# Fitting a nanobody to an AAA+ ATPase domain

How can a binder grip a surface that mixes hydrophobic side chains, positive charges and exposed backbone? It must cover the nonpolar parts without leaving polar groups short of partners. Here that surface belongs to an AAA+ ATPase domain-containing protein from Flavobacteriales, and the binder is a nanobody.

Target sequence: MSRALTVKNLYQKKFETFEFDGPWKEVFGNPSRSGIWLIYGKEKNGKTWGTLLLADYLSKFERVLYVSAEEGADMEFQRACQRAKIDKSSNMLIIEYEPIESLYKRLKTRKAPKIVVLDNLTMYNDELKASGIKKLKQDFPDTLFICVAHEERNKPYTAAATMASKLAKVIIRVQGLCLIVGGRVPGGNLNIDEEKAQLYHGTKK

Starting nanobody: DVQLQESGGGLVQAGGSLRLSCAASGSSYILFQRGWWRQAPGKEREFVARIIANVQTRLADSVKGRFTISIDSAENTLALQMNRLKPEDTAVYYCFANDEDKYWGQGTQVTVSS

The two are predicted to dock like this:
């Protein structure tokens, strides 16, 4: 049970945020370093590409654990990282699927990554369900979970993805090589520049 | 291009209910963010409600507990159920959608008599 706060205590409480720059700041502002974000879309629309660009940017601030649960660390994932031009020195660790209990043990270590990308929630459908997403948020209050989901019938697919979208501070739909960003942020569109493997804000060129 | 068309506005007595609908045409896409804004005479347009990803809803504090926003996925229409209406809810209500571009309906008048 969490300890009750006086109004004075609440006003003195400090919240850690990212200091974003450029088009990232224009669309996300300086968002909180913890909580749930949801990314959903179809692969043909650039979901993995956009997710990797986001994860790589975030790795400038904190160590990122990328759980490539569905794809694994195979040739296609390697090609995706190369297409996203992720540098070899990136502060990103990549793992394949492991049961949620094993992931919990990893995240409880003293040096655990503070940003976790779950790509994707379908692989954890039986393990997380809706209650599991809430539990992750509760058990790791200083960790940012970026949940990746398939899109079916133009919405996030699975019960876990639905709960993630209800709890999310940031929701991103990837459509037409564009990250369409909403939630508790300024919002806007970040388009993928296919030649530079970079995101830009504004009208497609 | 997407076209938004509101319906369901009208005159109602205080305490009554109305249900607004917004149909989208000109595209088969389900839009990422849809919502309702309103503008009373002589005032700036103000936020009422929105839904993101057809799942996450937000309502303005002034309407929480009285209004409900929803999407009828079969007909791809946005709805606003307005209960326990007050005279201060009187306004033109605009359907709004945001995806790659922003889209606005022409508005529908809601008048709540005391």
């Amino acid at each position: 049970m969490s300890r009750a706060l006086t109004v004075k205590n609440l006003y003195q409480k400090k919240f850690e945020t990212f200091e974003f720059d450029g088009p990232w700041k224009e669309v996300f502002g300086n968002p909180s370093r913890s909580g749930i974000w949801l990314i959903y879309g179809k692969e043909k629309n650039g979901k993995t590409w956009g997710t990797l660009l986001l994860a790589d940017y975030l790795s400038k601030f904190e160590r990122v654990l990328y759980v490539s649960a569905e794809e694994g660390a195979d040739m296609e994932f390697q090609r995706a990282c190369q297409r996203a031009k992720i540098d070899k020195s990136s502060n990103m660790l990549i793992i394949e699927y492991e049961p949620i209990e094993s992931l919990y043990k990893r995240l409880k270590t003293r040096k655990a990554p503070k940003i976790v990308v779950l790509d994707n929630l379908t692989m954890y459908n039986d393990e997380l369900k809706a209650s599991g997403i809430k539990k992750l948020k509760q058990d790791f209050p200083d960790t940012l979970f970026i949940c990746v989901a398939h899109e079916e019938r133009n919405k996030p697919y699975t019960a876990a993805a639905t709960m993630a979208s209800k709890l999310a501070k940031v929701i991103i739909r990837v459509q037409g090589l564009c990250l369409i960003v909403g939630g508790r942020v300024p919002g806007g569109n970040l388009n993928i520049d296919e030649e530079k493997a970079q995101l830009y804000h504004g009208t497609k060129k | 291009d997407v076209q938004l068309q509101e319906s369901g506005g009208g005159l109602v007595q205080a305490g009554g209910s109305l249900r607004l609908s917004c149909a989208a045409s000109g595209s088969s896409y389900i839009l990422f963010q849809r919502g309702w804004w309103r503008q009373a005479p002589g005032k700036e347009r103000e936020f009422v409600a929105r839904i993101i990803a057809n799942v996450q809803t937000r309502l303005a504090d002034s309407v929480k507990g009285r209004f409900t926003i929803s999407i009828d996925s079969a007909e791809n229409t946005l709805a606003l159920q307005m209960n326990r209406l007050k005279p201060e809810d009187t306004a033109v209500y605009y359907c709004f959608a945001n995806d790659e571009d922003k889209y606005w309906g022409q508005g529908t008048q809601v008048t709540v008599s005391s």

Numbering is sequential along each chain, not by an antibody scheme. All structures and binding effects are computed rather than measured, and may be mistaken. Each mutant is built from and compared with the template, the best design so far.

## 1. R58F

Nanobody R58, in CDR2, lies near target R184, a like charge. With R58F, binding is predicted to be poorer. The mutant has no reliable binding geometry, so the cause is unclear, but removing the charge is evidently not enough.

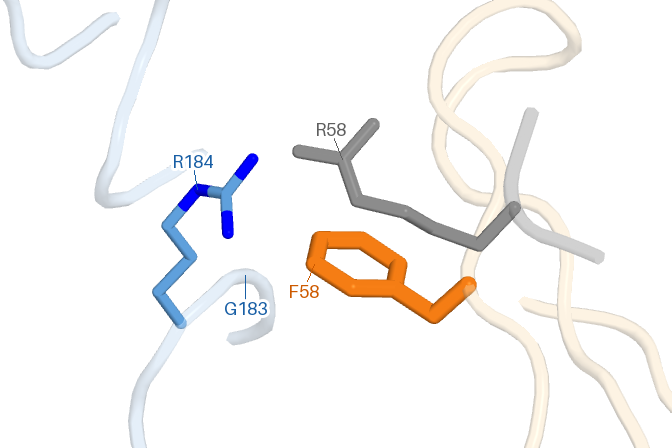
R58F beside target G183 and R184, with the old side chain gray, the new one orange and target residues blue. Dashes in these pictures mark polar contacts in a single prediction; the text follows the consensus of the predictions, so the two can differ.

## 2. F32L/R50K/I52T

In CDR1, F32 rests against target Y40, I171, R173 and I180 through G182. In CDR2, R50 hydrogen-bonds to the backbone of target G183, and I52 touches target I171 and G182. The predicted affinity of F32L/R50K/I52T trails the template's. Its placement is uncertain. Lost hydrophobic surface may contribute, but no single edit can be blamed.

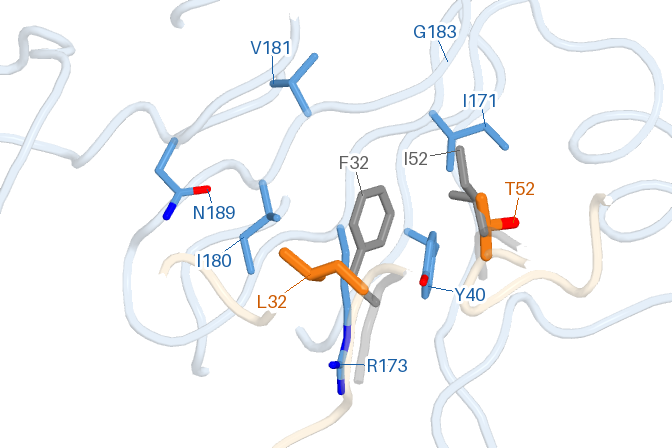
F32L and I52T, overlaid on the template's pose, near target Y40, I171, R173 and I180.

## 3. A53L

The methyl group of A53, in CDR2, meets target Y40 and P156. The A53L mutant performs worse than the template in the prediction. No dependable pose emerges; leucine may be too large for the space beside these two rings.

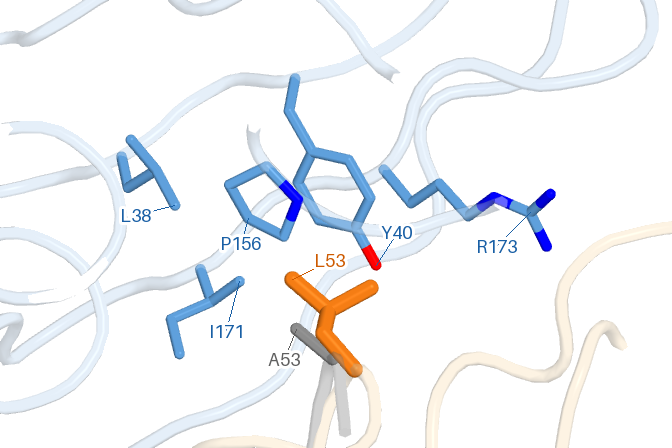
A53L, overlaid on the template's pose, near target Y40 and P156.

## 4. E100R

E100, in CDR3, forms a salt bridge with target K204 and a backbone hydrogen bond to target N189. With the charge reversal E100R, predicted affinity improves, and this mutant becomes the template.

R100 keeps the backbone bond and lies against target C178 and I180. The K204 salt bridge disappears, as do the bond from nanobody R50 to target G183 and the salt bridge from nanobody D99 to target R173. Packing by arginine's long aliphatic stem plausibly outweighs these losses.

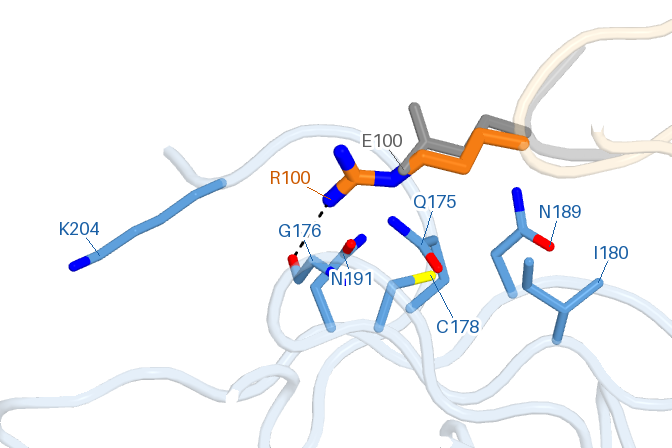
E100R with target C178, I180, N189 and K204.

## 5. I52V

I52V removes one carbon from the side chain touching target I171 and G182. Compared with the template, the mutant shows a large loss of predicted affinity. It cannot be placed with confidence. Thinner packing is a possible cause, though the contacts do not explain so large an effect.

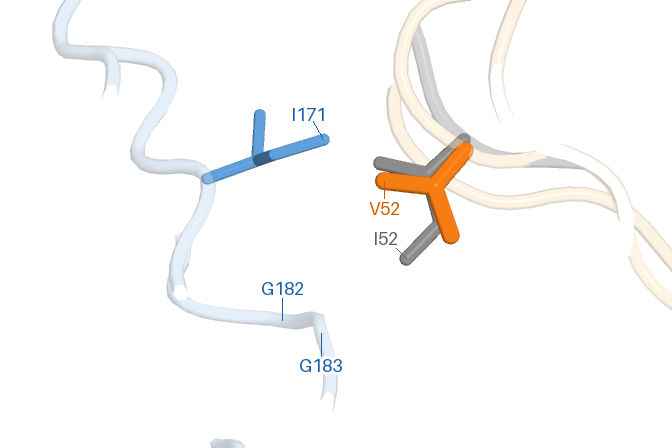
I52V beside target I171, G182 and G183.

## 6. I52V/R58I/D101K

I52 still touches target I171 and G182, while neither R58 nor CDR3's D101 has a persistent partner in this template. If I52V/R58I/D101K is made, binding is likely to be better. All three edits carry forward.

V52 touches only I171, I58 settles against target G183 and R184, and K101 makes no lasting contact. Nanobody R50 and D99 recover their lost interactions, and I30 gains packing against target N154. The cost of valine at 52 thus seems to depend on context. New packing by I58 may compensate, but its contribution is not isolated from that of K101.

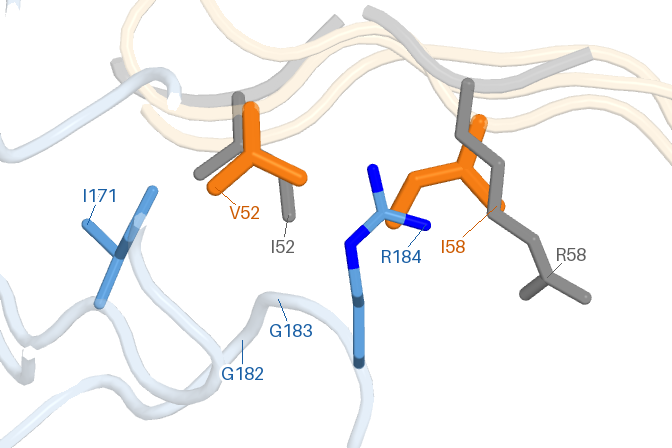
I52V and R58I with target I171, G182, G183 and R184.

## 7. N98R

N98, in CDR3, only grazes target I180 and N189. The predicted affinity conferred by N98R far exceeds that of the template, which this mutant replaces.

R98 hydrogen-bonds to the backbone of target V181 and G188, and also to N189. Arginine's reach and multiple donors probably suit backbone carbonyls that asparagine cannot engage. Elsewhere, nanobody N54 gains a bond to the backbone of target N154, while R100 loses a contact with target Q175.

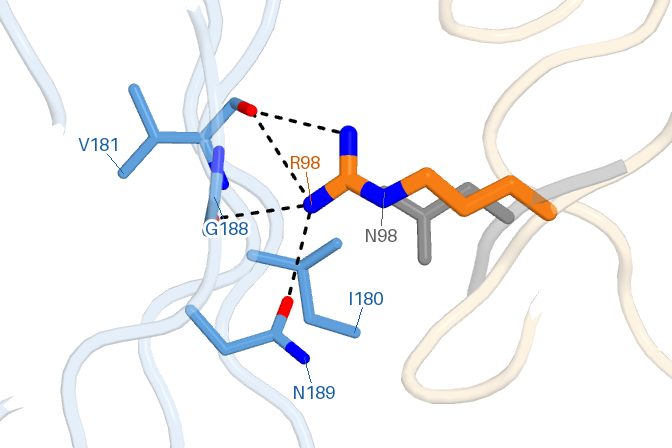
N98R with target I180, V181, G188 and N189.

## 8. I30R/F32L/V55T

In CDR1, I30 contacts target N154 and R173, and F32 covers the patch around target Y40 and I171. V55, in CDR2, leans on target helix residues T162, S165 and K166. The I30R/F32L/V55T mutant is predicted to perform far worse than the template. Its pose is unresolved. A positive charge near R173, a smaller residue at 32 and a more polar one at 55 could each contribute.

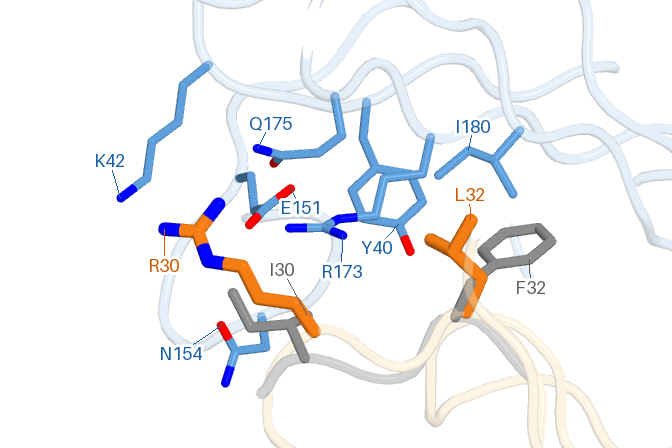
I30R and F32L, overlaid on the template's pose, near target Y40, N154, R173 and I180.

## 9. F32Q

F32Q puts a flexible amide in place of the ring that spans target Y40, I171, R173 and I180 through G182. Predicted affinity falls sharply, and no trustworthy pose remains. This single edit suggests that the patch needs the broad nonpolar face of phenylalanine.

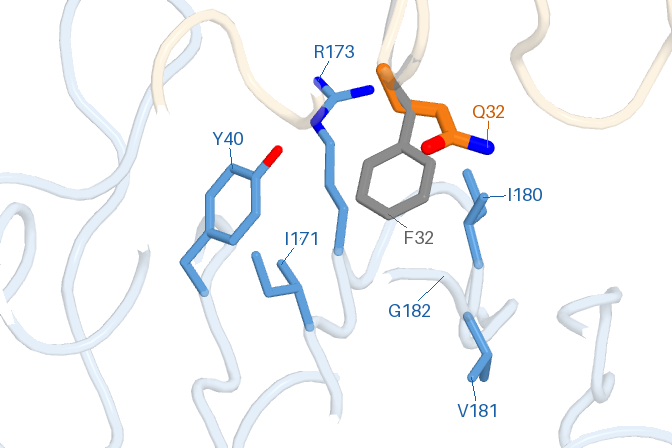
F32Q, overlaid on the template's pose, among target Y40, I171, R173 and I180.

## 10. F32W/R98F/D99N

F32 occupies that same patch, R98 bonds to target V181, G188 and N189, and D99 now only brushes target I180 and N189. Relative to the template, F32W/R98F/D99N shows a large loss of computed affinity. Its position on the target is uncertain. Tryptophan may crowd the patch, and phenylalanine lacks arginine's donors, but the effects cannot be separated.

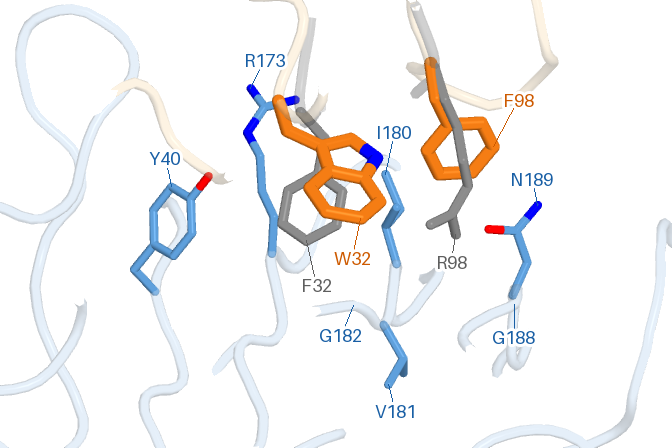
F32W and R98F, overlaid on the template's pose, near target Y40, R173, V181, G188 and N189.

## 11. R98A

R98A cuts the side chain that bonds to target V181, G188 and N189 back to a methyl group. With this edit, binding is expected to be far poorer. A98 holds no stable contact, which supports the idea that arginine's hydrogen bonds anchor CDR3.

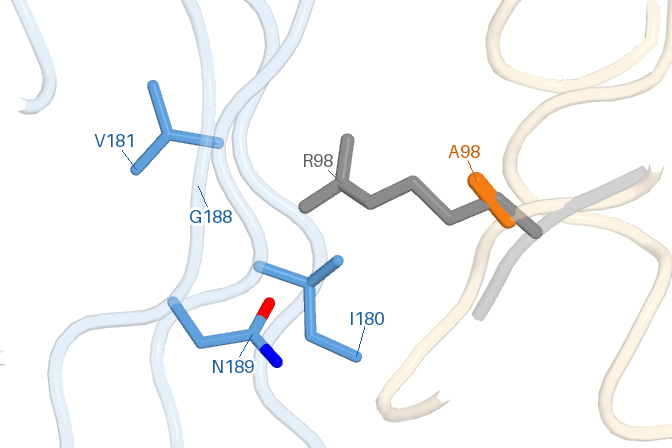
R98A near target V181, G188 and N189.

## 12. Q56M

Q56, in CDR2, hydrogen-bonds to the backbone of target S165 and A168 and touches target I171. The modelled affinity of Q56M falls below the template's.

M56 contacts target A168, K169, I171 and G183, but forms neither hydrogen bond. Its neighbors also change partners: A53 trades target P156 for I171, N54 loses its bond to target N154, and V55 leaves target T162. The glutamine amide probably positions the loop in a way that extra packing cannot.

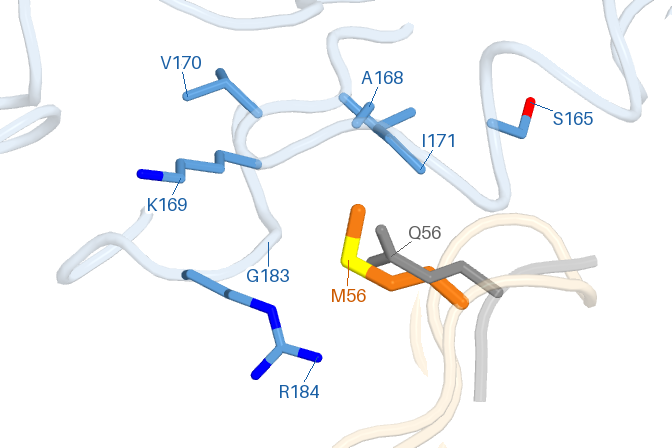
Q56M with target S165, A168, K169, I171 and G183.

## 13. R98Y

R98Y substitutes a phenol for the guanidinium group bonded to target V181, G188 and N189. Against the target, this mutant is predicted to do worse than the template.

Y98 rests on target I180 and G188 and hydrogen-bonds to G188 and N189, including the backbone of both. The V181 bond is gone, and nanobody R100 loses target C178. Keeping part of the polar network may explain why tyrosine costs less than alanine.

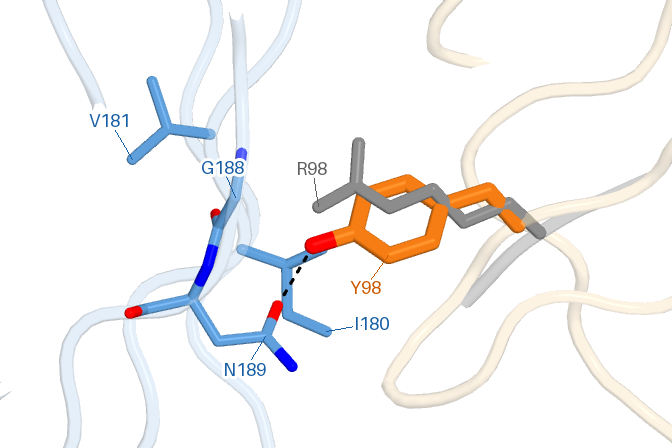
R98Y with target I180, V181, G188 and N189.

## 14. V52Q

V52Q places a longer, polar side chain where valine touches target I171. Computed affinity worsens greatly, and the mutant finds no convincing pose. An amide is probably a poor partner for isoleucine, which offers it no side-chain hydrogen bond.

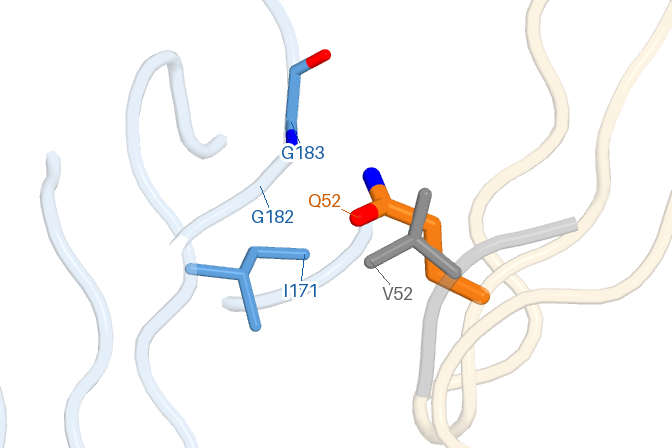
V52Q, overlaid on the template's pose, beside target I171, G182 and G183.

## 15. R98L

R98L exchanges the arginine bonded to target V181, G188 and N189 for a purely hydrophobic residue. In comparison to the template, the mutant suffers a large loss of predicted affinity.

L98 finds no steady partner. Nanobody R100 again loses target C178, although I30 gains a backbone bond to target R173. Together, the variants at 98 suggest that both reach and hydrogen bonding matter: asparagine is short, alanine and leucine lack side-chain donors, and tyrosine supplies only one.

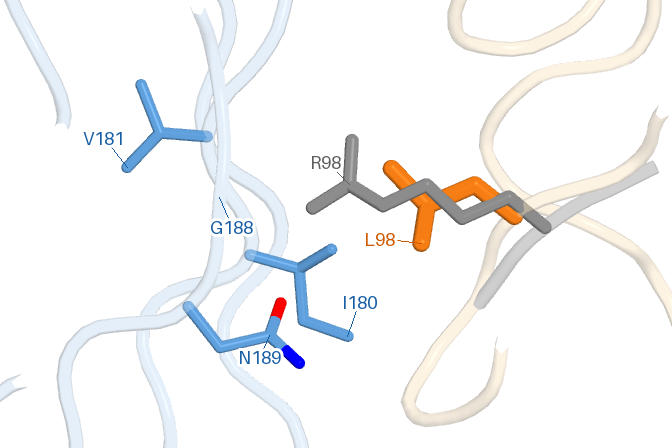
R98L near target I180, V181, G188 and N189.

## What the target asks of a binder

The best design is mutant 7, which carries I52V/R58I/N98R/E100R/D101K. Its interface is modelled with confidence, and its predicted binding is far better than that of the starting nanobody.

Final nanobody: DVQLQESGGGLVQAGGSLRLSCAASGSSYILFQRGWWRQAPGKEREFVARIVANVQTILADSVKGRFTISIDSAENTLALQMNRLKPEDTAVYYCFARDRKKYWGQGTQVTVSS

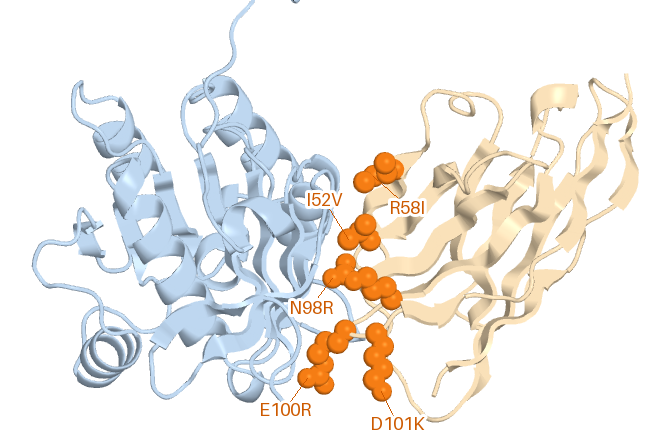
The final complex, with the target pale blue, the nanobody pale orange and side chains that differ from the start as orange spheres.

The predictions favor a hydrophobic center bordered by hydrogen bonds to the target's backbone. At the center, nanobody F32 covers target Y40, I171 and I180, flanked by a small residue at 53 and a branched nonpolar one at 52. Valine serves there alongside R58I/D101K, but not without them. Nanobody I30, V55 and I58 add packing, though none is tested alone.

At the border, the predictions favor arginine at 98 for target V181, G188 and N189, and glutamine at 56 for target S165 and A168. Nanobody R50 and N54 supply further bonds to the target's backbone. At 100, arginine lying along target C178 and I180 is preferred to a salt-bridging glutamate.

They disfavor polar residues at 32 or 52, added bulk at 53, phenylalanine at 58, and exchanging the hydrogen bond donors at 56 or 98 for hydrophobic side chains.